# Nanobody variants against a clostridial guanylyltransferase

The starting design is a 125-residue nanobody that sits, mainly through CDR3, along an exposed strand of a probable molybdenum cofactor guanylyltransferase from Clostridium. All structures and outcomes here are computed, not measured.

Target: MIKCSAIILAGGKSSRMNYNPKGLLKFKDKKFIDREIEALKDFSEIIISSNDERIDNEYKSFHIIKDIIKDIGPMGGFYSCLNEIKEEKSIIVSCDMPFLNRDILNKLGSINFEEDCLIPLVNGEIEPFCGVYKKKILKDIRKTIDDGNYSLRRFIKTLNVKFICIEDNNNFININTVEDYNNLLKEDK

Starting design: QVQLVESGGGSVQAGGSLRLSCVASGDTVGRYIMGWFRQAPGKEREGVAALLPGSGIPYYADSVKGRFTVSLDNAKNTVYLQMNSLKPEDTALYYCAAAKEFTPRGDIFKYFAYWGQGTQVTVSA

Folding the sequences together gives this model.
Amino acid sequence: MIKCSAIILAGGKSSRMNYNPKGLLKFKDKKFIDREIEALKDFSEIIISSNDERIDNEYKSFHIIKDIIKDIGPMGGFYSCLNEIKEEKSIIVSCDMPFLNRDILNKLGSINFEEDCLIPLVNGEIEPFCGVYKKKILKDIRKTIDDGNYSLRRFIKTLNVKFICIEDNNNFININTVEDYNNLLKEDK
Amino acid sequence: QVQLVESGGGSVQAGGSLRLSCVASGDTVGRYIMGWFRQAPGKEREGVAALLPGSGIPYYADSVKGRFTVSLDNAKNTVYLQMNSLKPEDTALYYCAAAKEFTPRGDIFKYFAYWGQGTQVTVSA
């Protein structure tokens, strides 16, 4: 059991997906959220951020948390869930990346660090929605929200960040739009 | 496996310039933090310059700031150190290095783990 909490951000707004929850989308007969739950099975707990009744009903056996501060995008789910973790740190994963594998997530959750967060650089690009964040940053998150900044990418620039370079392209594929999803389904045989 | 090969060292009079090159294996340049270190006789190895992956933000030791410039050429898998206004104190064995981890607000030179063989720079008074 990895001494790290896990947060799945399932309740983000997706106007490009016609407000359908991405976690319930399927590839090869498996839901995106189920893929991430399986990949996180070695973490000490899994918390699901959701504001959608369909997720709530289907995953009611899980610890589901609704946004305390509404209509601020993924930062709302991040803040509300991080406030409830039982460990000193948590990995965050978005349902946008259904192919994150167990080995990568376990590596990230197992790294000890003194910094505020551990952020992957995937082929030179930061991926804050697959990062590990210390619970101690809660007051910093609230401050940035109160200042009107709802961008996680911009927020991490204010933190003491440890970066880790990752050379894996296939596990960090984002499914952001209906077109992305349709292209993915064309590969399903 | 990261492999690094330096070149461009030599002897120069104070005030002169040299350009060091480091050819890296694979797609290391641009993906990892790249850096230059130096070791003078009887001294510990010290960081000189580093270049962040992606953003390309450079870092310099105070002793070389304004005189040295680190840069890269992704097409050639090469990182460079342009050394201007050289001083006798710059005499050292210079190493190219790479790292997979870094902390911008901490010691940027802390996690370097892949090393070249070094190239000698000698600056005469």

Numbering is sequential along each chain, not by an antibody scheme. Binder Lys100 and Phe102 form backbone hydrogen bonds with target Cys165 and Phe163, and between them binder Glu101 makes a salt bridge with target Lys162. Each variant is built on and compared with the parent, the best design so far.

## 1. Thr103Pro

In CDR3, Thr103 hydrogen-bonds to and rests against target Glu115. In this variant, predicted recognition of the target is far poorer than in the parent. No reliable pose emerges. Proline lacks a backbone NH and restricts the chain, which may distort the loop beside the paired strand.

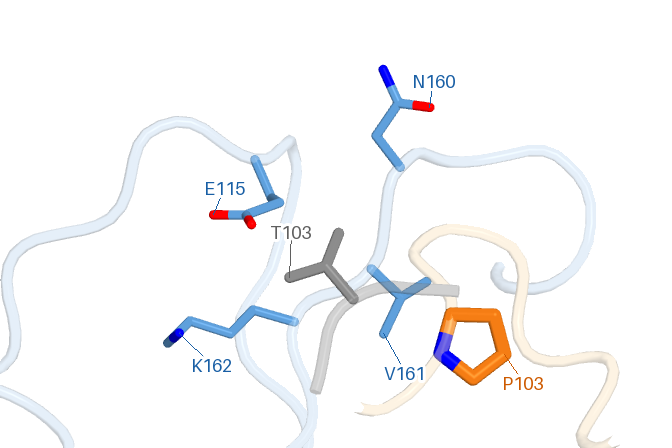
Thr103Pro near target Glu115 and Lys162, with the old side chain gray, the new one orange and target residues blue. Each close-up shows one of several predicted models, with close polar atoms joined by dashes; the discussion ignores those that don't recur across predictions.

## 2. Pro104Tyr

Pro104 in CDR3 lies against target Phe163. Given tyrosine, predicted binding stays about level, and the parent stands. Tyr104 keeps that contact and adds a backbone hydrogen bond to target Val161. Binder Thr103 gains bonds to target Asn160 and Val161 but stops packing on Glu115, so the changes may offset each other.

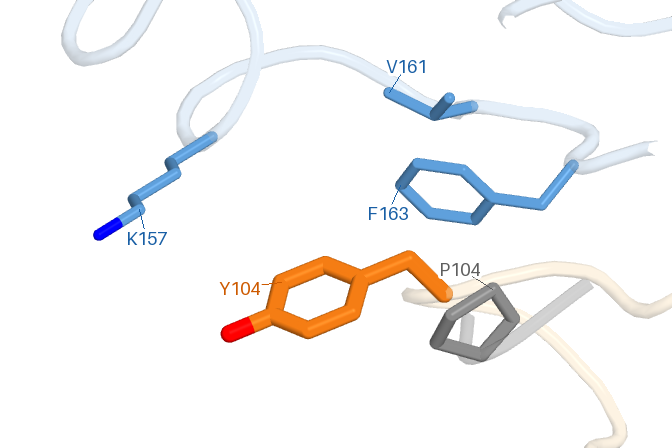
Pro104Tyr beside target Val161 and Phe163.

## 3. Glu101Arg

Glu101 both packs and pairs with target Lys162. With arginine, modelled binding deteriorates sharply. The binder has no dependable placement, probably because like charges replace the salt bridge.

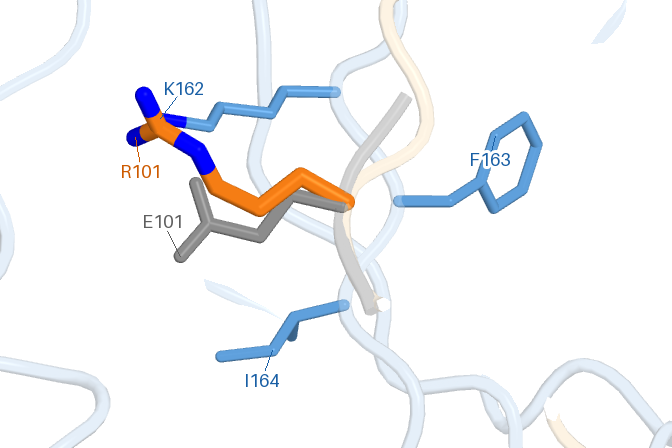
Glu101Arg overlaid on the parent's pose, near target Lys162.

## 4. Tyr32Ala, Gly54Glu, Glu101Gly, Arg105Lys

Tyr32 in CDR1 hydrogen-bonds to target Glu167, and Gly54 in CDR2 grazes target Gly124. Glu101 pairs with target Lys162, while Arg105 in CDR3 bonds to the backbone of target Lys157 and Thr158. The predicted affinity conferred by these swaps trails the parent's by far. No pose is trustworthy. Losing the salt bridge is a plausible cause, but the four effects cannot be separated.

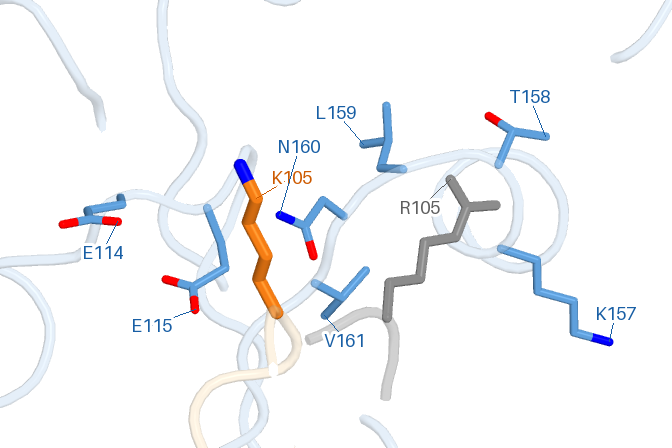
Arg105Lys overlaid on the parent's pose, near target Lys157 and Thr158.

## 5. Glu101Asp

This swap shortens the partner of target Lys162 by one carbon. Predicted recognition is far poorer than in the parent, and the placement is uncertain. Charge alone seems insufficient: glutamate's length may be needed to reach the lysine and lie along it.

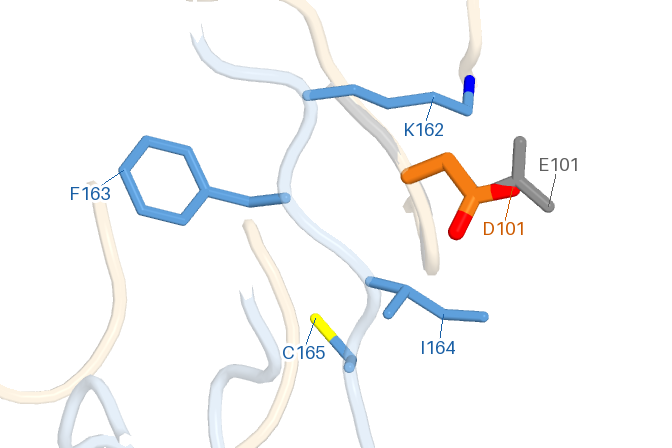
Glu101Asp near target Lys162 and Phe163.

## 6. Arg105Thr

Arg105 bonds to the backbone of target Lys157 and Thr158. Given threonine, computed binding stays roughly level, and the swap is not kept. Thr105 bonds to target Asn160 instead, suggesting that a small polar residue can serve here too.

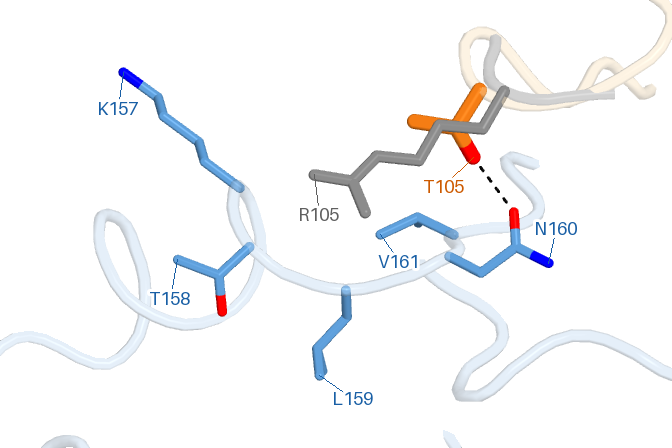
Arg105Thr near target Lys157, Thr158 and Asn160.

## 7. Ser55Asp

Ser55 in CDR2 has no persistent target contact. With aspartate, predicted binding improves, and this variant becomes the parent. Asp55 has no persistent contact either, though binder Arg31 now packs against target Asn123. The benefit may be indirect, through loop shape or charge.

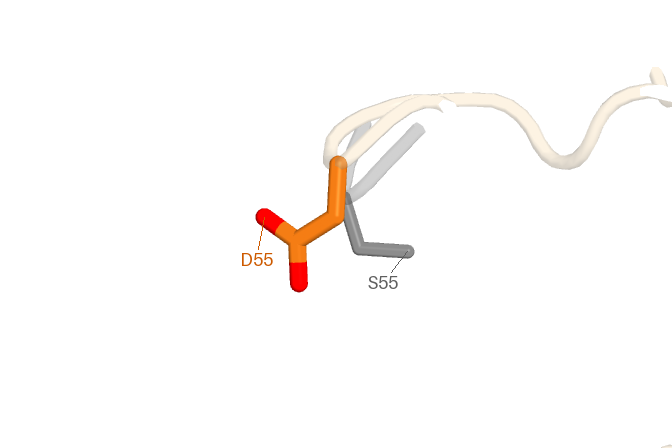
Ser55Asp, with no target residue close enough to draw.

## 8. Asp27Asn, Gly30Leu, Leu52Ile, Thr103Val

Asp27 in CDR1 and Leu52 in CDR2 make no lasting contact. Gly30 in CDR1 brushes target Gly124, and Thr103 bonds to target Glu115. The predicted affinity conferred by these swaps exceeds the parent's, and all four carry forward.

Asn27 only skims target Glu167. Leu30 packs on target Asn123 and forms a backbone bond with Gly124, Ile52 meets target Leu121 and Phe163, and Val103 lies against target Glu115 and Lys162. Binder Arg31 trades its hydrogen bond to target Asn123 for packing on Glu167. Broader nonpolar packing probably helps, though no single swap can be credited. Position 103 apparently does not require a hydroxyl.

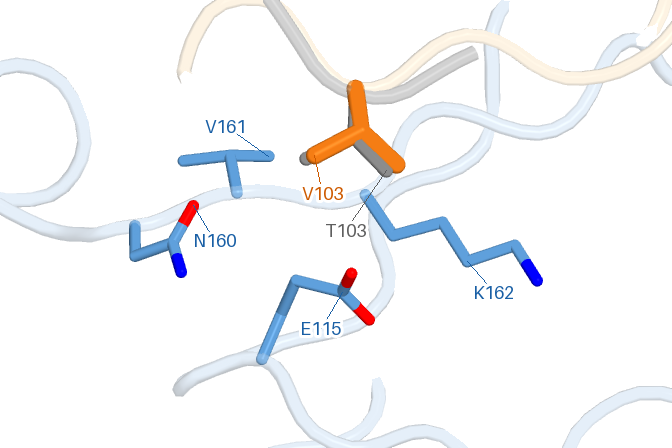
Thr103Val near target Glu115 and Lys162.

## 9. Asn27Gln, Glu101Gln, Phe102Glu, Arg105Tyr

Asn27 skims target Glu167, Glu101 pairs with Lys162, Phe102 lies on Phe163, and Arg105 now contacts Thr158, Leu159 and Asn160. Modelled recognition is far poorer than in the parent, with no convincing pose. Neutralizing the salt bridge and placing a charge against an aromatic ring could both contribute.

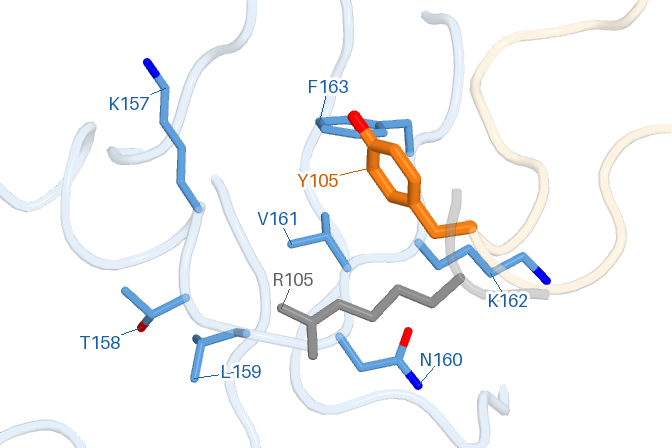
Arg105Tyr overlaid on the parent's pose, near target Thr158, Leu159 and Asn160.

## 10. Ile33Gln, Glu101Arg, Phe102Tyr, Tyr111Pro

Ile33 in CDR1 rests on target Cys165, Glu101 and Phe102 engage Lys162 and Phe163, and Tyr111 in CDR3 just reaches Lys162. Given these swaps, predicted binding drops steeply. No reliable pose remains. Glu101Arg did this alone in an earlier parent, so little can be inferred about the other three.

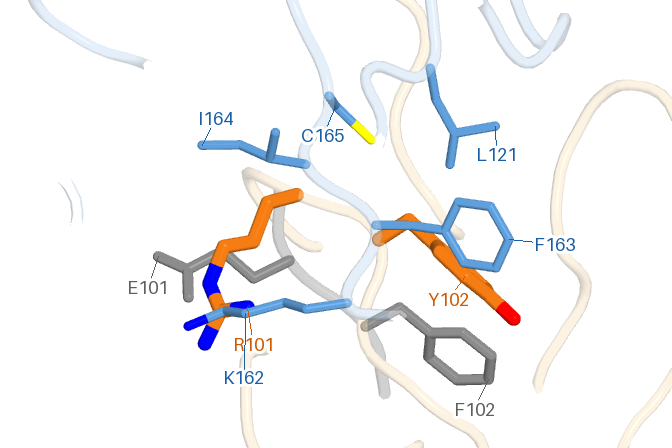
Phe102Tyr and Glu101Arg overlaid on the parent's pose, near target Lys162 and Phe163.

## 11. Tyr32Phe, Ile33Pro, Ile52Leu, Lys100Phe

Tyr32 now only grazes target Cys165 and Glu167. Ile33 and Lys100 pack on Cys165, and Ile52 on target Leu121 and Phe163. For this variant, computed binding deteriorates greatly, and the model cannot settle on a pose. Three swaps surround Cys165 and may disrupt the fit there, but none is isolated.

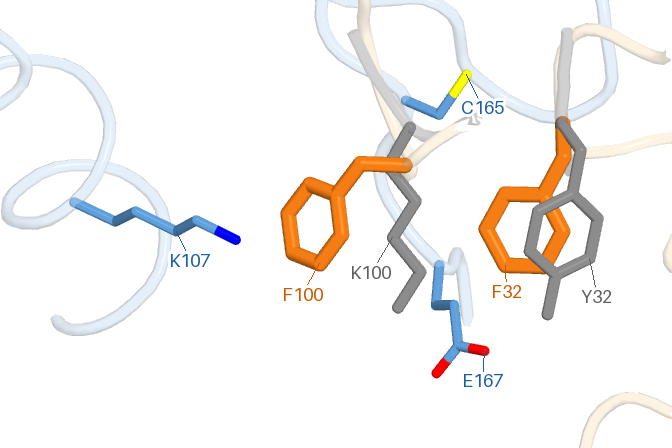
Lys100Phe and Tyr32Phe overlaid on the parent's pose, near target Cys165 and Glu167.

## 12. Ile33Val

Ile33 packs against target Cys165. The predicted affinity conferred by valine trails the parent's. One carbon shorter, Val33 hardly reaches Cys165. That lost packing seems to outweigh the restored contacts of binder Arg31 with target Asn123 and binder Tyr111 with target Lys162.

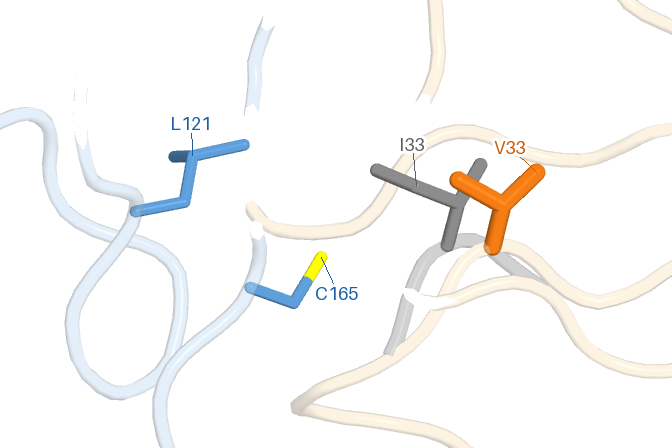
Ile33Val near target Leu121 and Cys165.

## 13. Ile108Pro

Ile108 in CDR3 has no regular contact with the target. In this variant, predicted recognition is improved, making it the new parent. Pro108 also stays clear of the target. Binder Ile33 gains packing on target Leu121, while Arg105 loses a bond to the backbone of target Leu159. Proline may stiffen the loop in a useful shape.

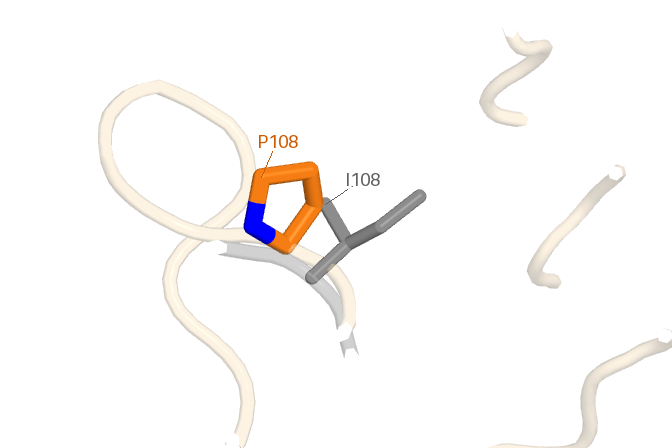
Ile108Pro, with no target residue within drawing range.

## 14. Glu101Gly

This swap removes the side chain that pairs with target Lys162. Predicted binding drops heavily, leaving no credible pose. Together with the arginine and aspartate results, this suggests that both glutamate's charge and its reach matter.

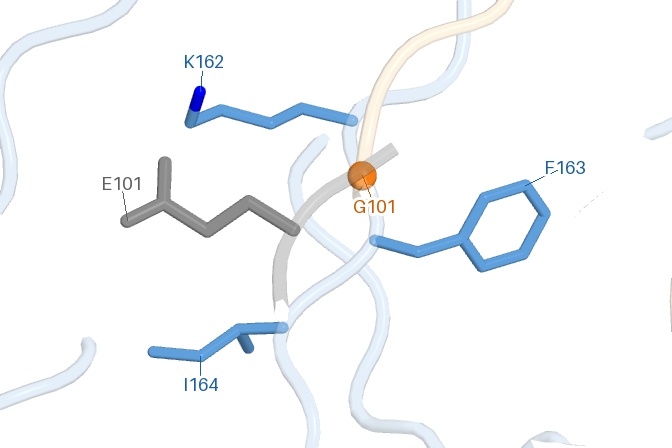
Glu101Gly near target Lys162 and Phe163.

## 15. Pro53Thr

Pro53 in CDR2 lightly touches target Gly124. With threonine, modelled binding deteriorates severely. Thr53 keeps that light touch, and binder Arg105 stops packing on target Leu159. These contacts hardly explain so large a loss; proline may be holding CDR2 in shape.

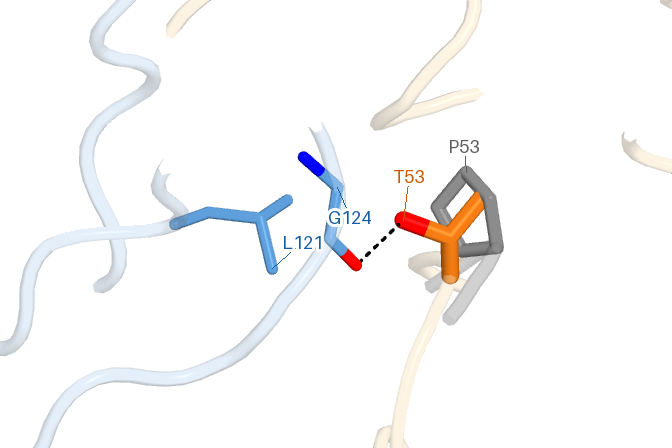
Pro53Thr near target Leu121 and Gly124.

## 16. Tyr32Val

In the current parent, Tyr32 makes only glancing contact with target Cys165. The predicted affinity conferred by valine falls far short of the parent's, with no reliable pose. So faint a contact cannot account for this. Tyrosine may instead support the binder's own loops.

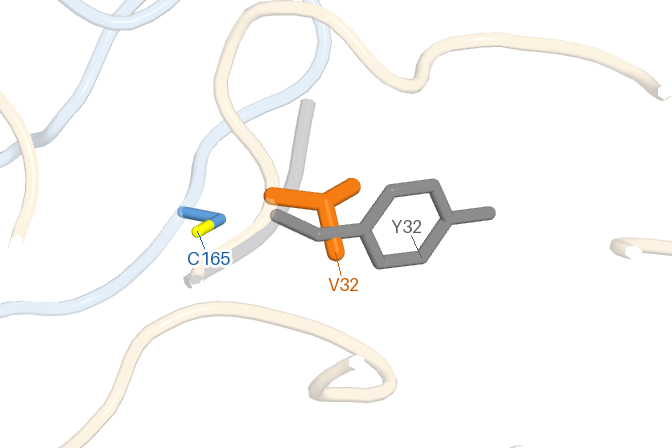
Tyr32Val overlaid on the parent's pose, near target Cys165.

## 17. Thr28Ser

Thr28 in CDR1 makes no sustained target contact. With serine, predicted recognition is improved over the parent, and the swap is kept. Ser28 makes none either, so the contacts leave the gain unexplained.

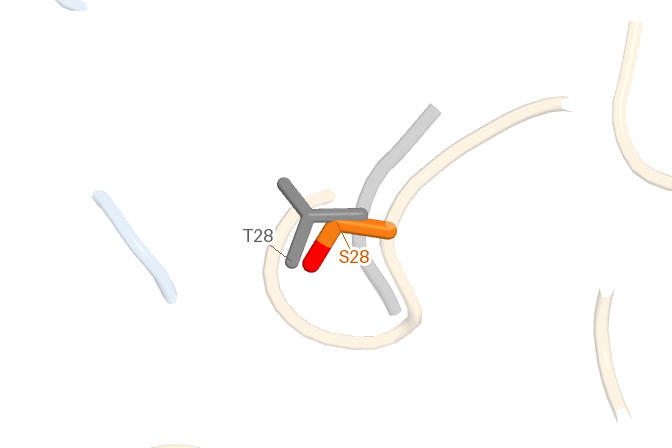
Thr28Ser, with no target residue near enough to show.

## The final design

The best design overall carries Asp27Asn, Thr28Ser, Gly30Leu, Leu52Ile, Ser55Asp, Thr103Val and Ile108Pro. It is predicted to bind far better than the start, with a confidently modelled interface.

Final design: QVQLVESGGGSVQAGGSLRLSCVASGNSVLRYIMGWFRQAPGKEREGVAALIPGDGIPYYADSVKGRFTVSLDNAKNTVYLQMNSLKPEDTALYYCAAAKEFVPRGDPFKYFAYWGQGTQVTVSA

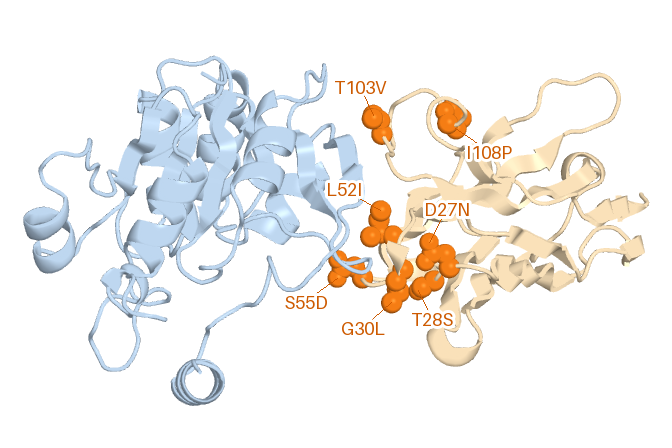
The final complex, with the target pale blue, the binder pale orange and side chains that differ from the start as orange spheres.

## What this target wants

The predictions favor a binder that pairs with the target's exposed strand, using the backbone of Lys100 and Phe102 to meet target Cys165 and Phe163. Between them, position 101 needs glutamate opposite target Lys162.

They also favor nonpolar cover for target Leu121, Phe163 and Cys165, supplied by binder Ile33, Ile52, Phe102 and Pro104. Binder Leu30 and Val103 extend the packing to either side. In the final model, binder Arg31 and Lys100 form salt bridges with target Glu167, and Asp55 with target Arg153. Binder Leu30, Gly54 and Asp55 make backbone bonds to target Gly124. Positions 104 and 105 appear more tolerant, accepting tyrosine and threonine respectively in the starting design.

The predictions argue against shortening, removing or reversing the charged side chain at 101, placing proline at 103, or shrinking Ile33. They also favor keeping Tyr32 and Pro53, which, like Ser28 and Pro108, seem to matter despite little or no contact with the target.